User: The target is the efflux RND transporter permease subunit from Enterobacteriaceae.

Target sequence: RSEQSQITARFKLSKNPEAAAADVRDRVSRVRARLPDAIDEPVIAKVEADATPTVWLAFSSETLSPLEITDLINRIVKPRLQTVPGVAEVNV

Starting nanobody, numbered sequentially: QVQLVESGGGLVQAGDSLRLSCAASGRTSRIYGMGWFRQALGKEREFVAVIFKIGGQTYYTDSVKGRFTISRDNAKNTVYLQMNSLKPEDTAVYYCARIRNALFVDVSNPDDYDYWGQGTQVTVSS

The two are predicted to dock like this:
């Protein structure tokens, strides 16, 4: 049974939605090597909410608990997403 | 494989409410999110709402914000769309769909959903 955790990056209104999604995907692919092998390939979803570009990501594992996955996201993924050009907010 | 079955459509007056249901069966453990789309006569399918399994985040197209609410019951593998303050322009066939299991998806793009229900007609008369 697979466990999951998620993180959301919300962008400034001026950011192009396609560029936001592409930037997040590129950044996540670079950070993937820093995550343990127990983390599966993430699901990355482009969302346009309240006219703001938003990218939702889910990370899953068949061996790690939700708390362990969330900890990895907070320590490894969140800092890397916060530096994406145009990011206004990153929430776990 | 996943099967989706919508129900709850019908003919109502403007201002009325309806609740649509989407029951999922089959291999539901791989469902990351579910969305509702609608298709008015002569138009393309349009995104209405999406709910993600983890965290329960919901997102809506602008024209339904404040009137429609998407929710889920994980125990029943069922997603709901509560439609309040219905307008004639909400008339359409409503479809539920599962987000495609892929590295990258756009929740507003119908091509990024891999399983679809048969649709349920909602007609709002003025």
């Amino acid at each position: 049974r697979s466990e999951q955790s998620q993180i959301t990056a919300r962008f400034k209104l001026s950011k192009n939605p396609e560029a936001a999604a592409a930037d997040v995907r590129d950044r996540v692919s670079r950070v993937r090597a820093r995550l343990p092998d127990a983390i599966d390939e993430p699901v990355i979803a482009k969302v346009e909410a309240d006219a703001t570009p938003t990218v939702w990501l889910a990370f899953s594992s068949e061996t790690l608990s939700p708390l362990e996955i969330t900890d990895l996201i907070n320590r490894i993924v969140k800092p890397r997403l916060q530096t994406v050009p145009g990011v206004a907010e990153v929430n776990v | 494989q996943v099967q989706l079955v919508e129900s709850g459509g019908g003919l109502v007056q403007a201002g009325d409410s309806l609740r649509l249901s989407c029951a999922a069966s089959g291999r539901t453990s791989r469902i990351y999110g579910m969305g509702w789309f609608r298709q008015a006569l002569g138009k393309e399918r349009e995104f209405v709402a999406v709910i993600f399994k983890i965290g329960g985040q919901t997102y809506y197209t602008d024209s339904v914000k404040g009137r429609f609410t998407i929710s889920r019951d994980n125990a029943k593998n069922t997603v709901y769309l509560q439609m309040n303050s219905l307008k004639p322009e909400d008339t359409a066939v409503y479809y539920c769909a599962r987000i495609r299991n892929a590295l990258f998806v756009d929740v507003s793009n119908p091509d990024d959903y891999d399983y679809w229900g048969q649709g349920t007609q909602v007609t709002v008369s003025s």

Model: All structures and binding effects discussed here are predicted by computation rather than measured in a laboratory.

User: Would V to F at position 105 hurt the binder's grip on the target?

Model: No, it is predicted to improve it. In CDR3, V105 forms backbone hydrogen bonds with the target's I44 and K46 and rests against A45. F105 keeps these and also reaches V43, probably covering more of this hydrophobic strand. Nearby contacts shift too: the binder's I54 gains target W56, L103 moves from target P42 to E41, and Y32 loses target Q4. F105 is carried forward.

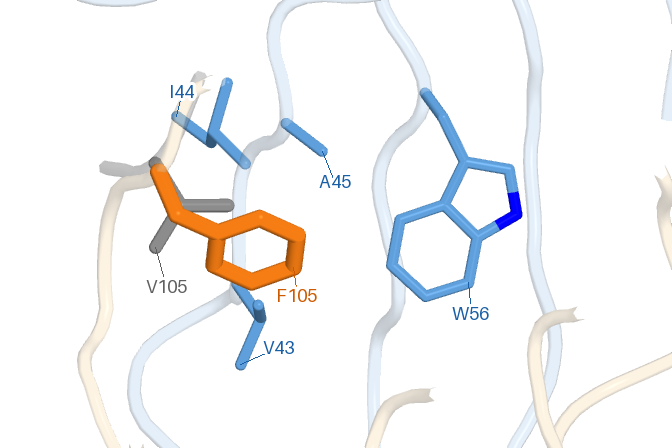
V to F at position 105 beside target V43, I44, A45 and W56, with the old side chain gray, the new one orange and target residues blue. Dashes in these pictures mark polar contacts in a single prediction; some don't hold up in repeat predictions, and the text doesn't count them.

User: Should F to N at position 105 be avoided?

Model: Yes, predicted binding drops sharply, and the binder has no reliable placement. A small polar amide is probably a poor replacement for the ring covering the target's V43 and A45. F105 stays.

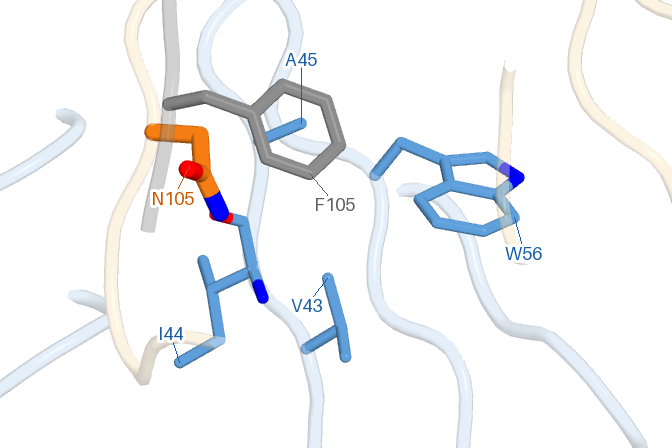
F to N at position 105, with target V43, I44, A45 and W56.

User: If you tried A to I at position 102, what outcome would you anticipate?

Model: A decline in predicted binding. Either side chain at this CDR3 position only grazes the target's V43, so the added bulk buys no packing. The binder's D62 comes near the like-charged target D50, but the contacts offer no clear explanation. A102 stays.

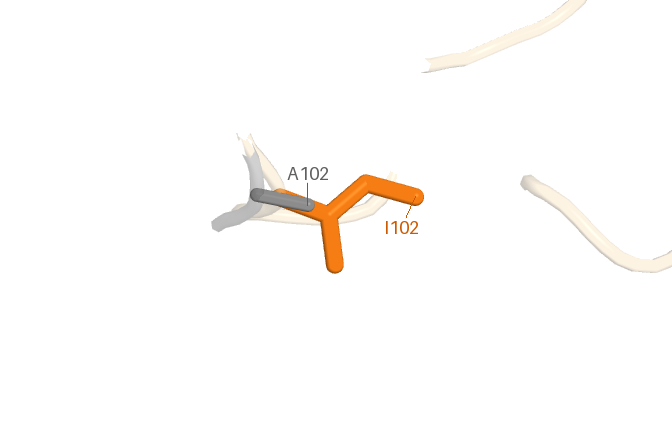
A to I at position 102, with no target residue close enough to draw.

User: Does L to F at position 103 push affinity up or down?

Model: Down, and a long way, in the prediction. L103 in CDR3 lies against the target's E41 and makes a backbone hydrogen bond with I44. F103 keeps both and adds contact with R25, P42 and I44, so touching more is not enough. The ring may sit poorly beside the charged E41 and R25. L103 stays.

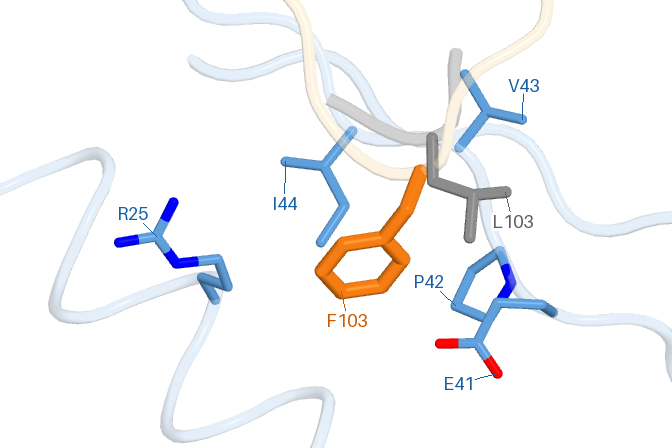
L to F at position 103, with target R25, E41, P42, V43 and I44.

User: Any binding penalty from F to P at position 104?

Model: Yes, a large predicted penalty, with no dependable bound structure. F104 in CDR3 nestles between the target's helix, at A21 and R25, and its strand, at I44 and K46. Proline removes the aromatic ring and may also distort the neighboring backbone hydrogen bonds. F104 stays.

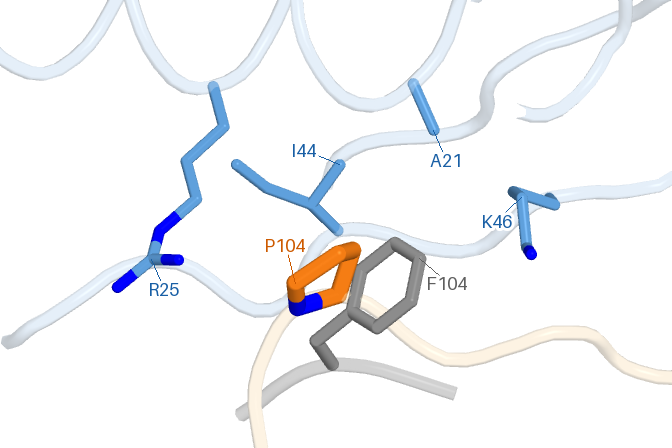
F to P at position 104, with target A21, R25, I44 and K46.

User: Would I to Y at position 54 loosen the binder's hold?

Model: Yes, it is expected to weaken binding greatly, leaving the binder's position uncertain. I54 in CDR2 fits against the target's Q4, S5, Q6 and W56, where a long tyrosine may simply lack room. I54 stays.

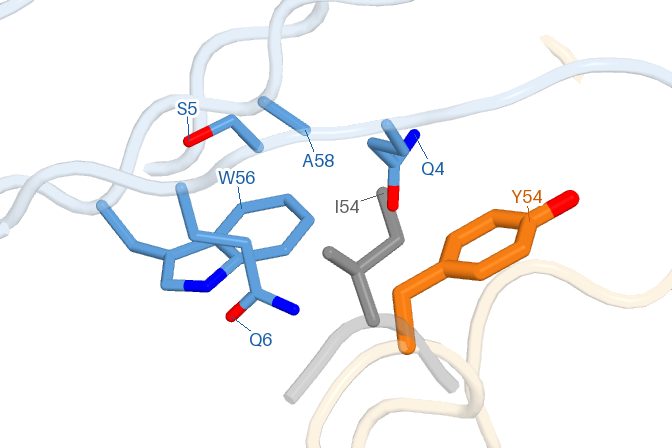
I to Y at position 54, with target Q4, S5, Q6, W56 and A58.

User: Is Q to R at position 57 one to avoid?

Model: Yes, computed binding falls steeply, and no convincing complex emerges. Q57 in CDR2 only brushes the target's Q6, T8 and W56, which hardly explains such a loss. A longer, charged side chain may be difficult to accommodate among these uncharged residues. Q57 stays.

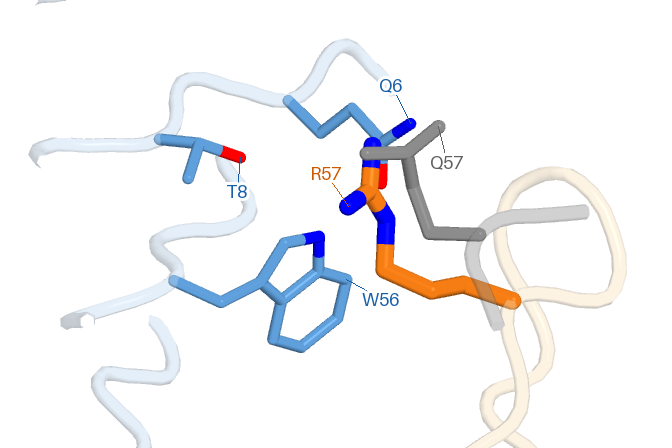
Q to R at position 57, with target Q6, T8 and W56.

User: What would you anticipate from Y to H at position 32?

Model: An improvement in predicted binding. This CDR1 residue leans on the target's V43 both before and after, while the binder's I54 gains contact with target A58. The smaller ring may let the neighboring loop settle closer. H32 joins F105 in the best design so far.

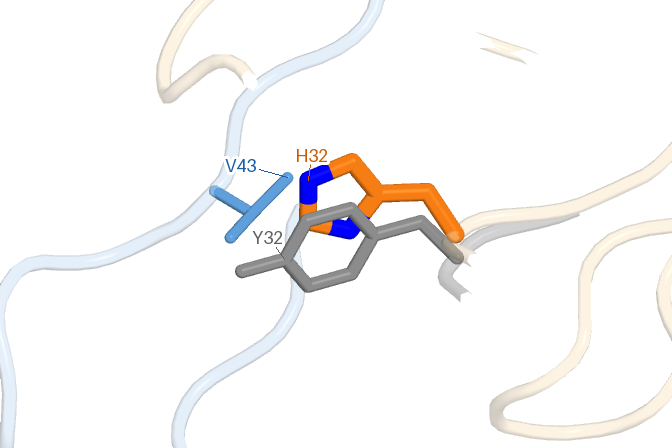
Y to H at position 32, with target V43.

User: Which way does affinity go with K to R at position 53 together with L to T at position 103?

Model: Up, according to the prediction. K53 in CDR2 has no consistent target contact, whereas R53 hydrogen-bonds to the target's Q4. T103 preserves leucine's contact with target E41 and backbone bond to I44, and adds a hydrogen bond to E41. Both plausibly suit their polar partners, but neither can be credited alone. Both are carried forward.

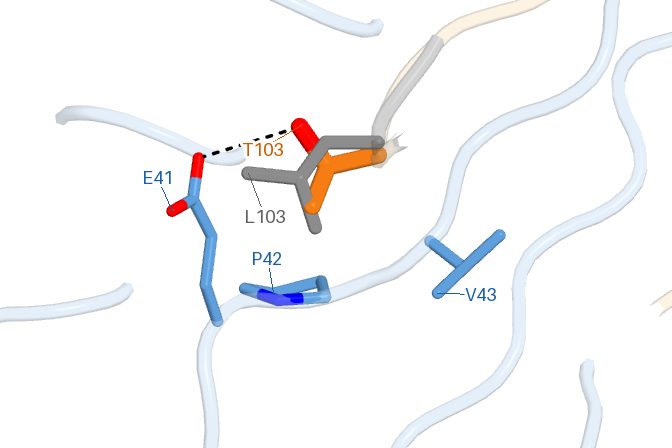
L to T at position 103, with target E41, P42 and V43.

User: Is there a binding penalty for M to S at position 34?

Model: None is predicted, and no bonus either. Neither residue at this CDR1 position engages the target consistently. The binder's I54 picks up contact with target Q6, to no evident effect. The best design so far keeps M34.

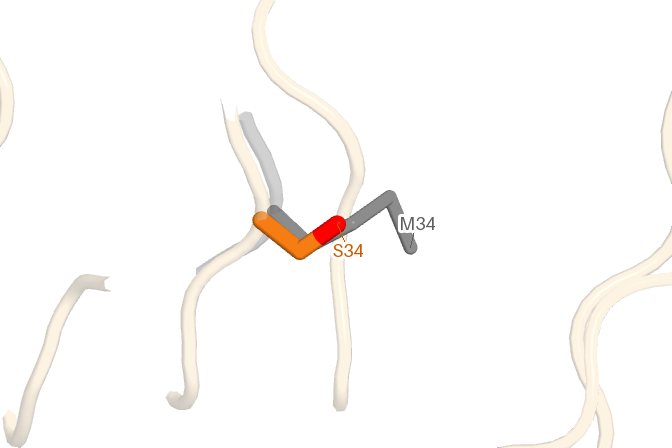
M to S at position 34, with no target residue close enough to draw.

User: Would V to W at position 107 hurt the binder's grip?

Model: Yes, predicted binding is far weaker, with no trustworthy binding arrangement. V107 in CDR3 makes a backbone hydrogen bond with the target's K46 and sits against V47. Compact, branched valine suits strand pairing, while tryptophan may push the backbones apart. V107 stays.

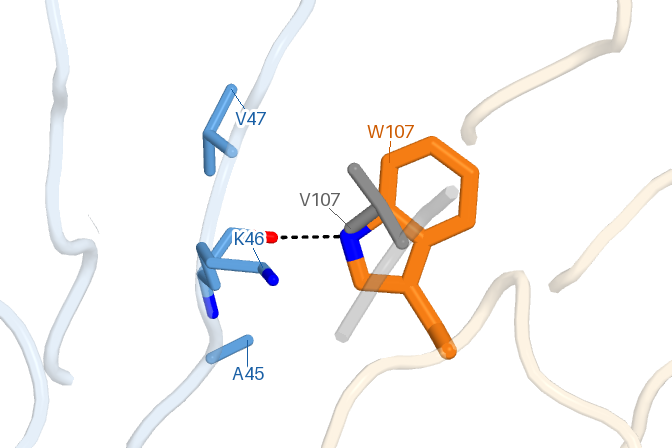
V to W at position 107, with target A45, K46 and V47.

User: Should R to G at position 100, combined with D to N at position 114, be avoided?

Model: Yes, modelled binding drops. Neither CDR3 position holds a lasting target contact before or after, and the binder's I54 even gains target S5 and Q6, so the contacts don't explain it. Losing the charges or adding glycine's flexibility might unsettle the loop, though the substitutions cannot be judged separately. Neither is kept.

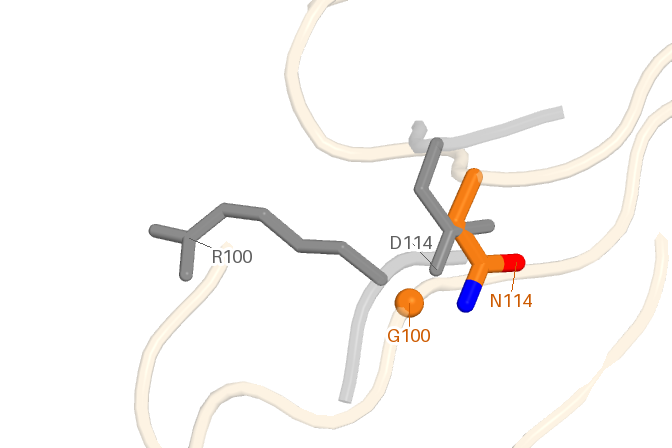
R to G at position 100 and D to N at position 114, with no target residue close enough to draw.

User: If you tried R to T at position 53 with F to R at position 105, what would you expect?

Model: A steep predicted decline, with no well-defined complex. Threonine is probably too short to replace R53's hydrogen bond to the target's Q4, and R105 puts a charge where the ring covers target V43 and A45. Either or both could be responsible. R53 and F105 stay.

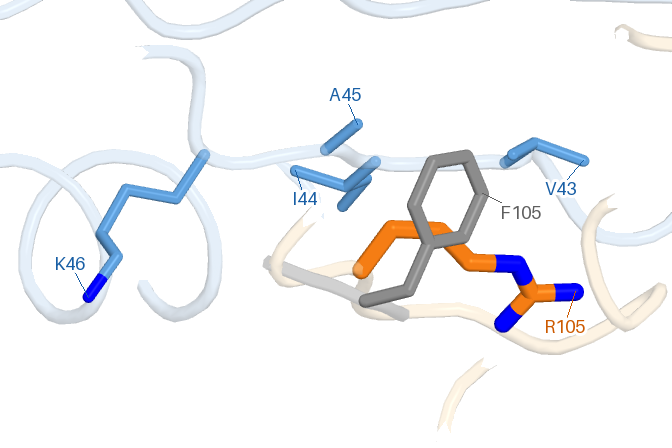
F to R at position 105, with target V43, I44, A45 and K46.

User: Does P to A at position 110 move affinity up or down?

Model: Neither direction, the prediction suggests. This CDR3 position makes no persistent target contact with either residue, and the loop seems to manage without proline's rigidity. P110 is retained.

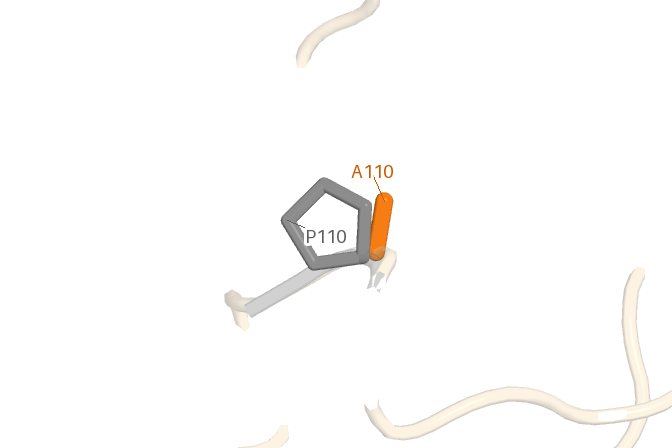
P to A at position 110, with no target residue close enough to draw.

User: Any binding penalty from F to Y at position 104?

Model: No predicted penalty, and no gain. In the best design so far, F104 contacts the target's A21, R25 and I44. Y104 does the same and also touches K46. The shared aromatic ring probably does the work, with the hydroxyl merely tolerated. F104 stays.

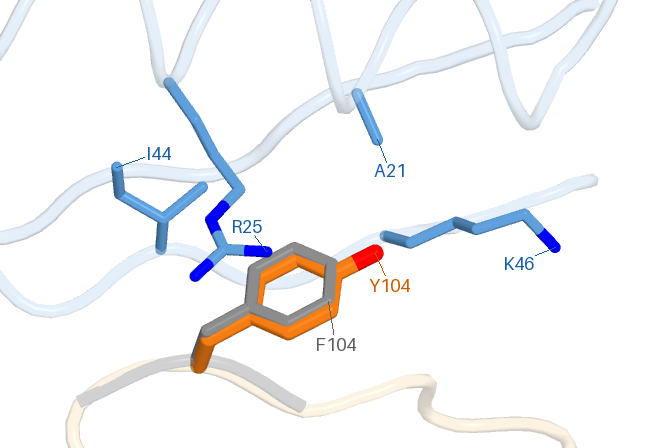
F to Y at position 104, with target A21, R25, I44 and K46.

User: Would F to L at position 105 weaken the binder's hold?

Model: Yes, greatly, in the prediction. L105 keeps the backbone bonds to the target's I44 and K46 and the contact with A45, but loses V43, while the binder's I54 gains target Q6. The starting valine also misses V43, which suggests that the ring's reach matters beyond hydrophobicity alone. F105 stays.

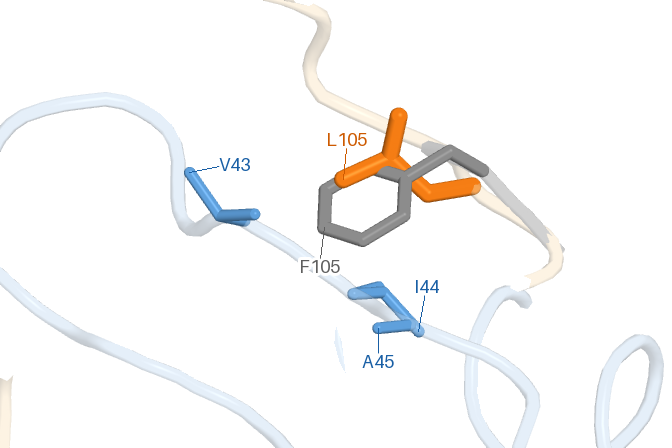
F to L at position 105, with target V43, I44 and A45.

User: Should F to L at position 104 be avoided?

Model: Yes, predicted binding drops markedly. L104 still touches the target's R25 and I44 but no longer reaches A21. Elsewhere, the binder's Q57 loses its packing against target W56, while I54 gains target S5 and Q6. With tyrosine tolerated and proline also costly, spanning helix and strand seems to take an aromatic ring. F104 stays.

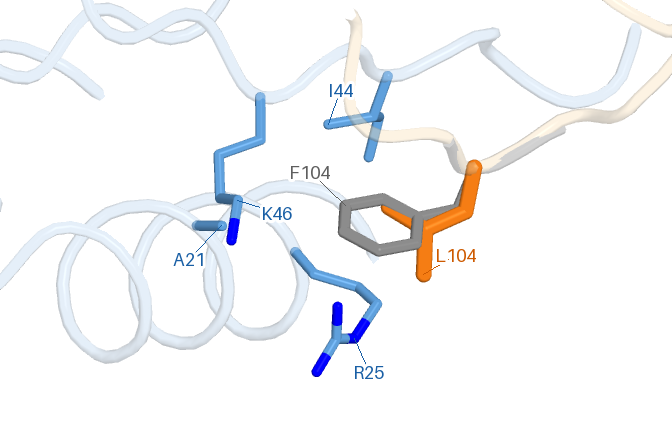
F to L at position 104, with target A21, R25, I44 and K46.

User: Which design is best overall, and what does this target want from a binder?

Model: The best combines Y to H at position 32, K to R at position 53, L to T at position 103 and V to F at position 105. It is predicted to bind far better than the start, with a confidently modelled interface.

Final sequence: QVQLVESGGGLVQAGDSLRLSCAASGRTSRIHGMGWFRQALGKEREFVAVIFRIGGQTYYTDSVKGRFTISRDNAKNTVYLQMNSLKPEDTAVYYCARIRNATFFDVSNPDDYDYWGQGTQVTVSS

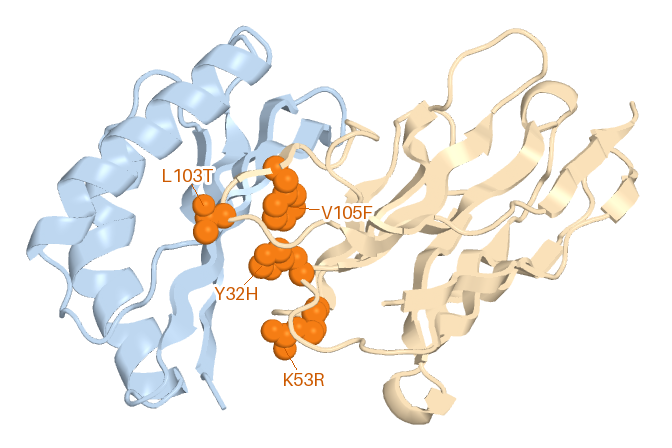
The final complex, with the target pale blue, the binder pale orange and side chains that differ from the start as orange spheres.

The predictions favor a CDR3 that pairs with the target's strand, through backbone bonds from binder positions 103, 105 and 107 to I44 and K46. They favor an aromatic ring at 104, phenylalanine at 105 to cover target V43 and A45, and compact valine at 107. Histidine at 32 is preferred to tyrosine beside target V43. R53 and T103 are favored as a pair, hydrogen-bonding to target Q4 and E41.

In CDR2, the predictions favor keeping I54 and Q57 against the target's W56. The binder's F52 and Y59 also cover target V47, while its K65 and D106 form salt bridges with target D50 and K46, though none of these binder positions is varied here.

The predictions argue against bulkier side chains at binder positions 54, 102, 103 and 107, arginine at 57, proline or leucine at 104, and asparagine or leucine at 105. Positions 34 and 110 tolerate the smaller residues tried, but changing R100 and D114 together is disfavored even though neither steadily touches the target.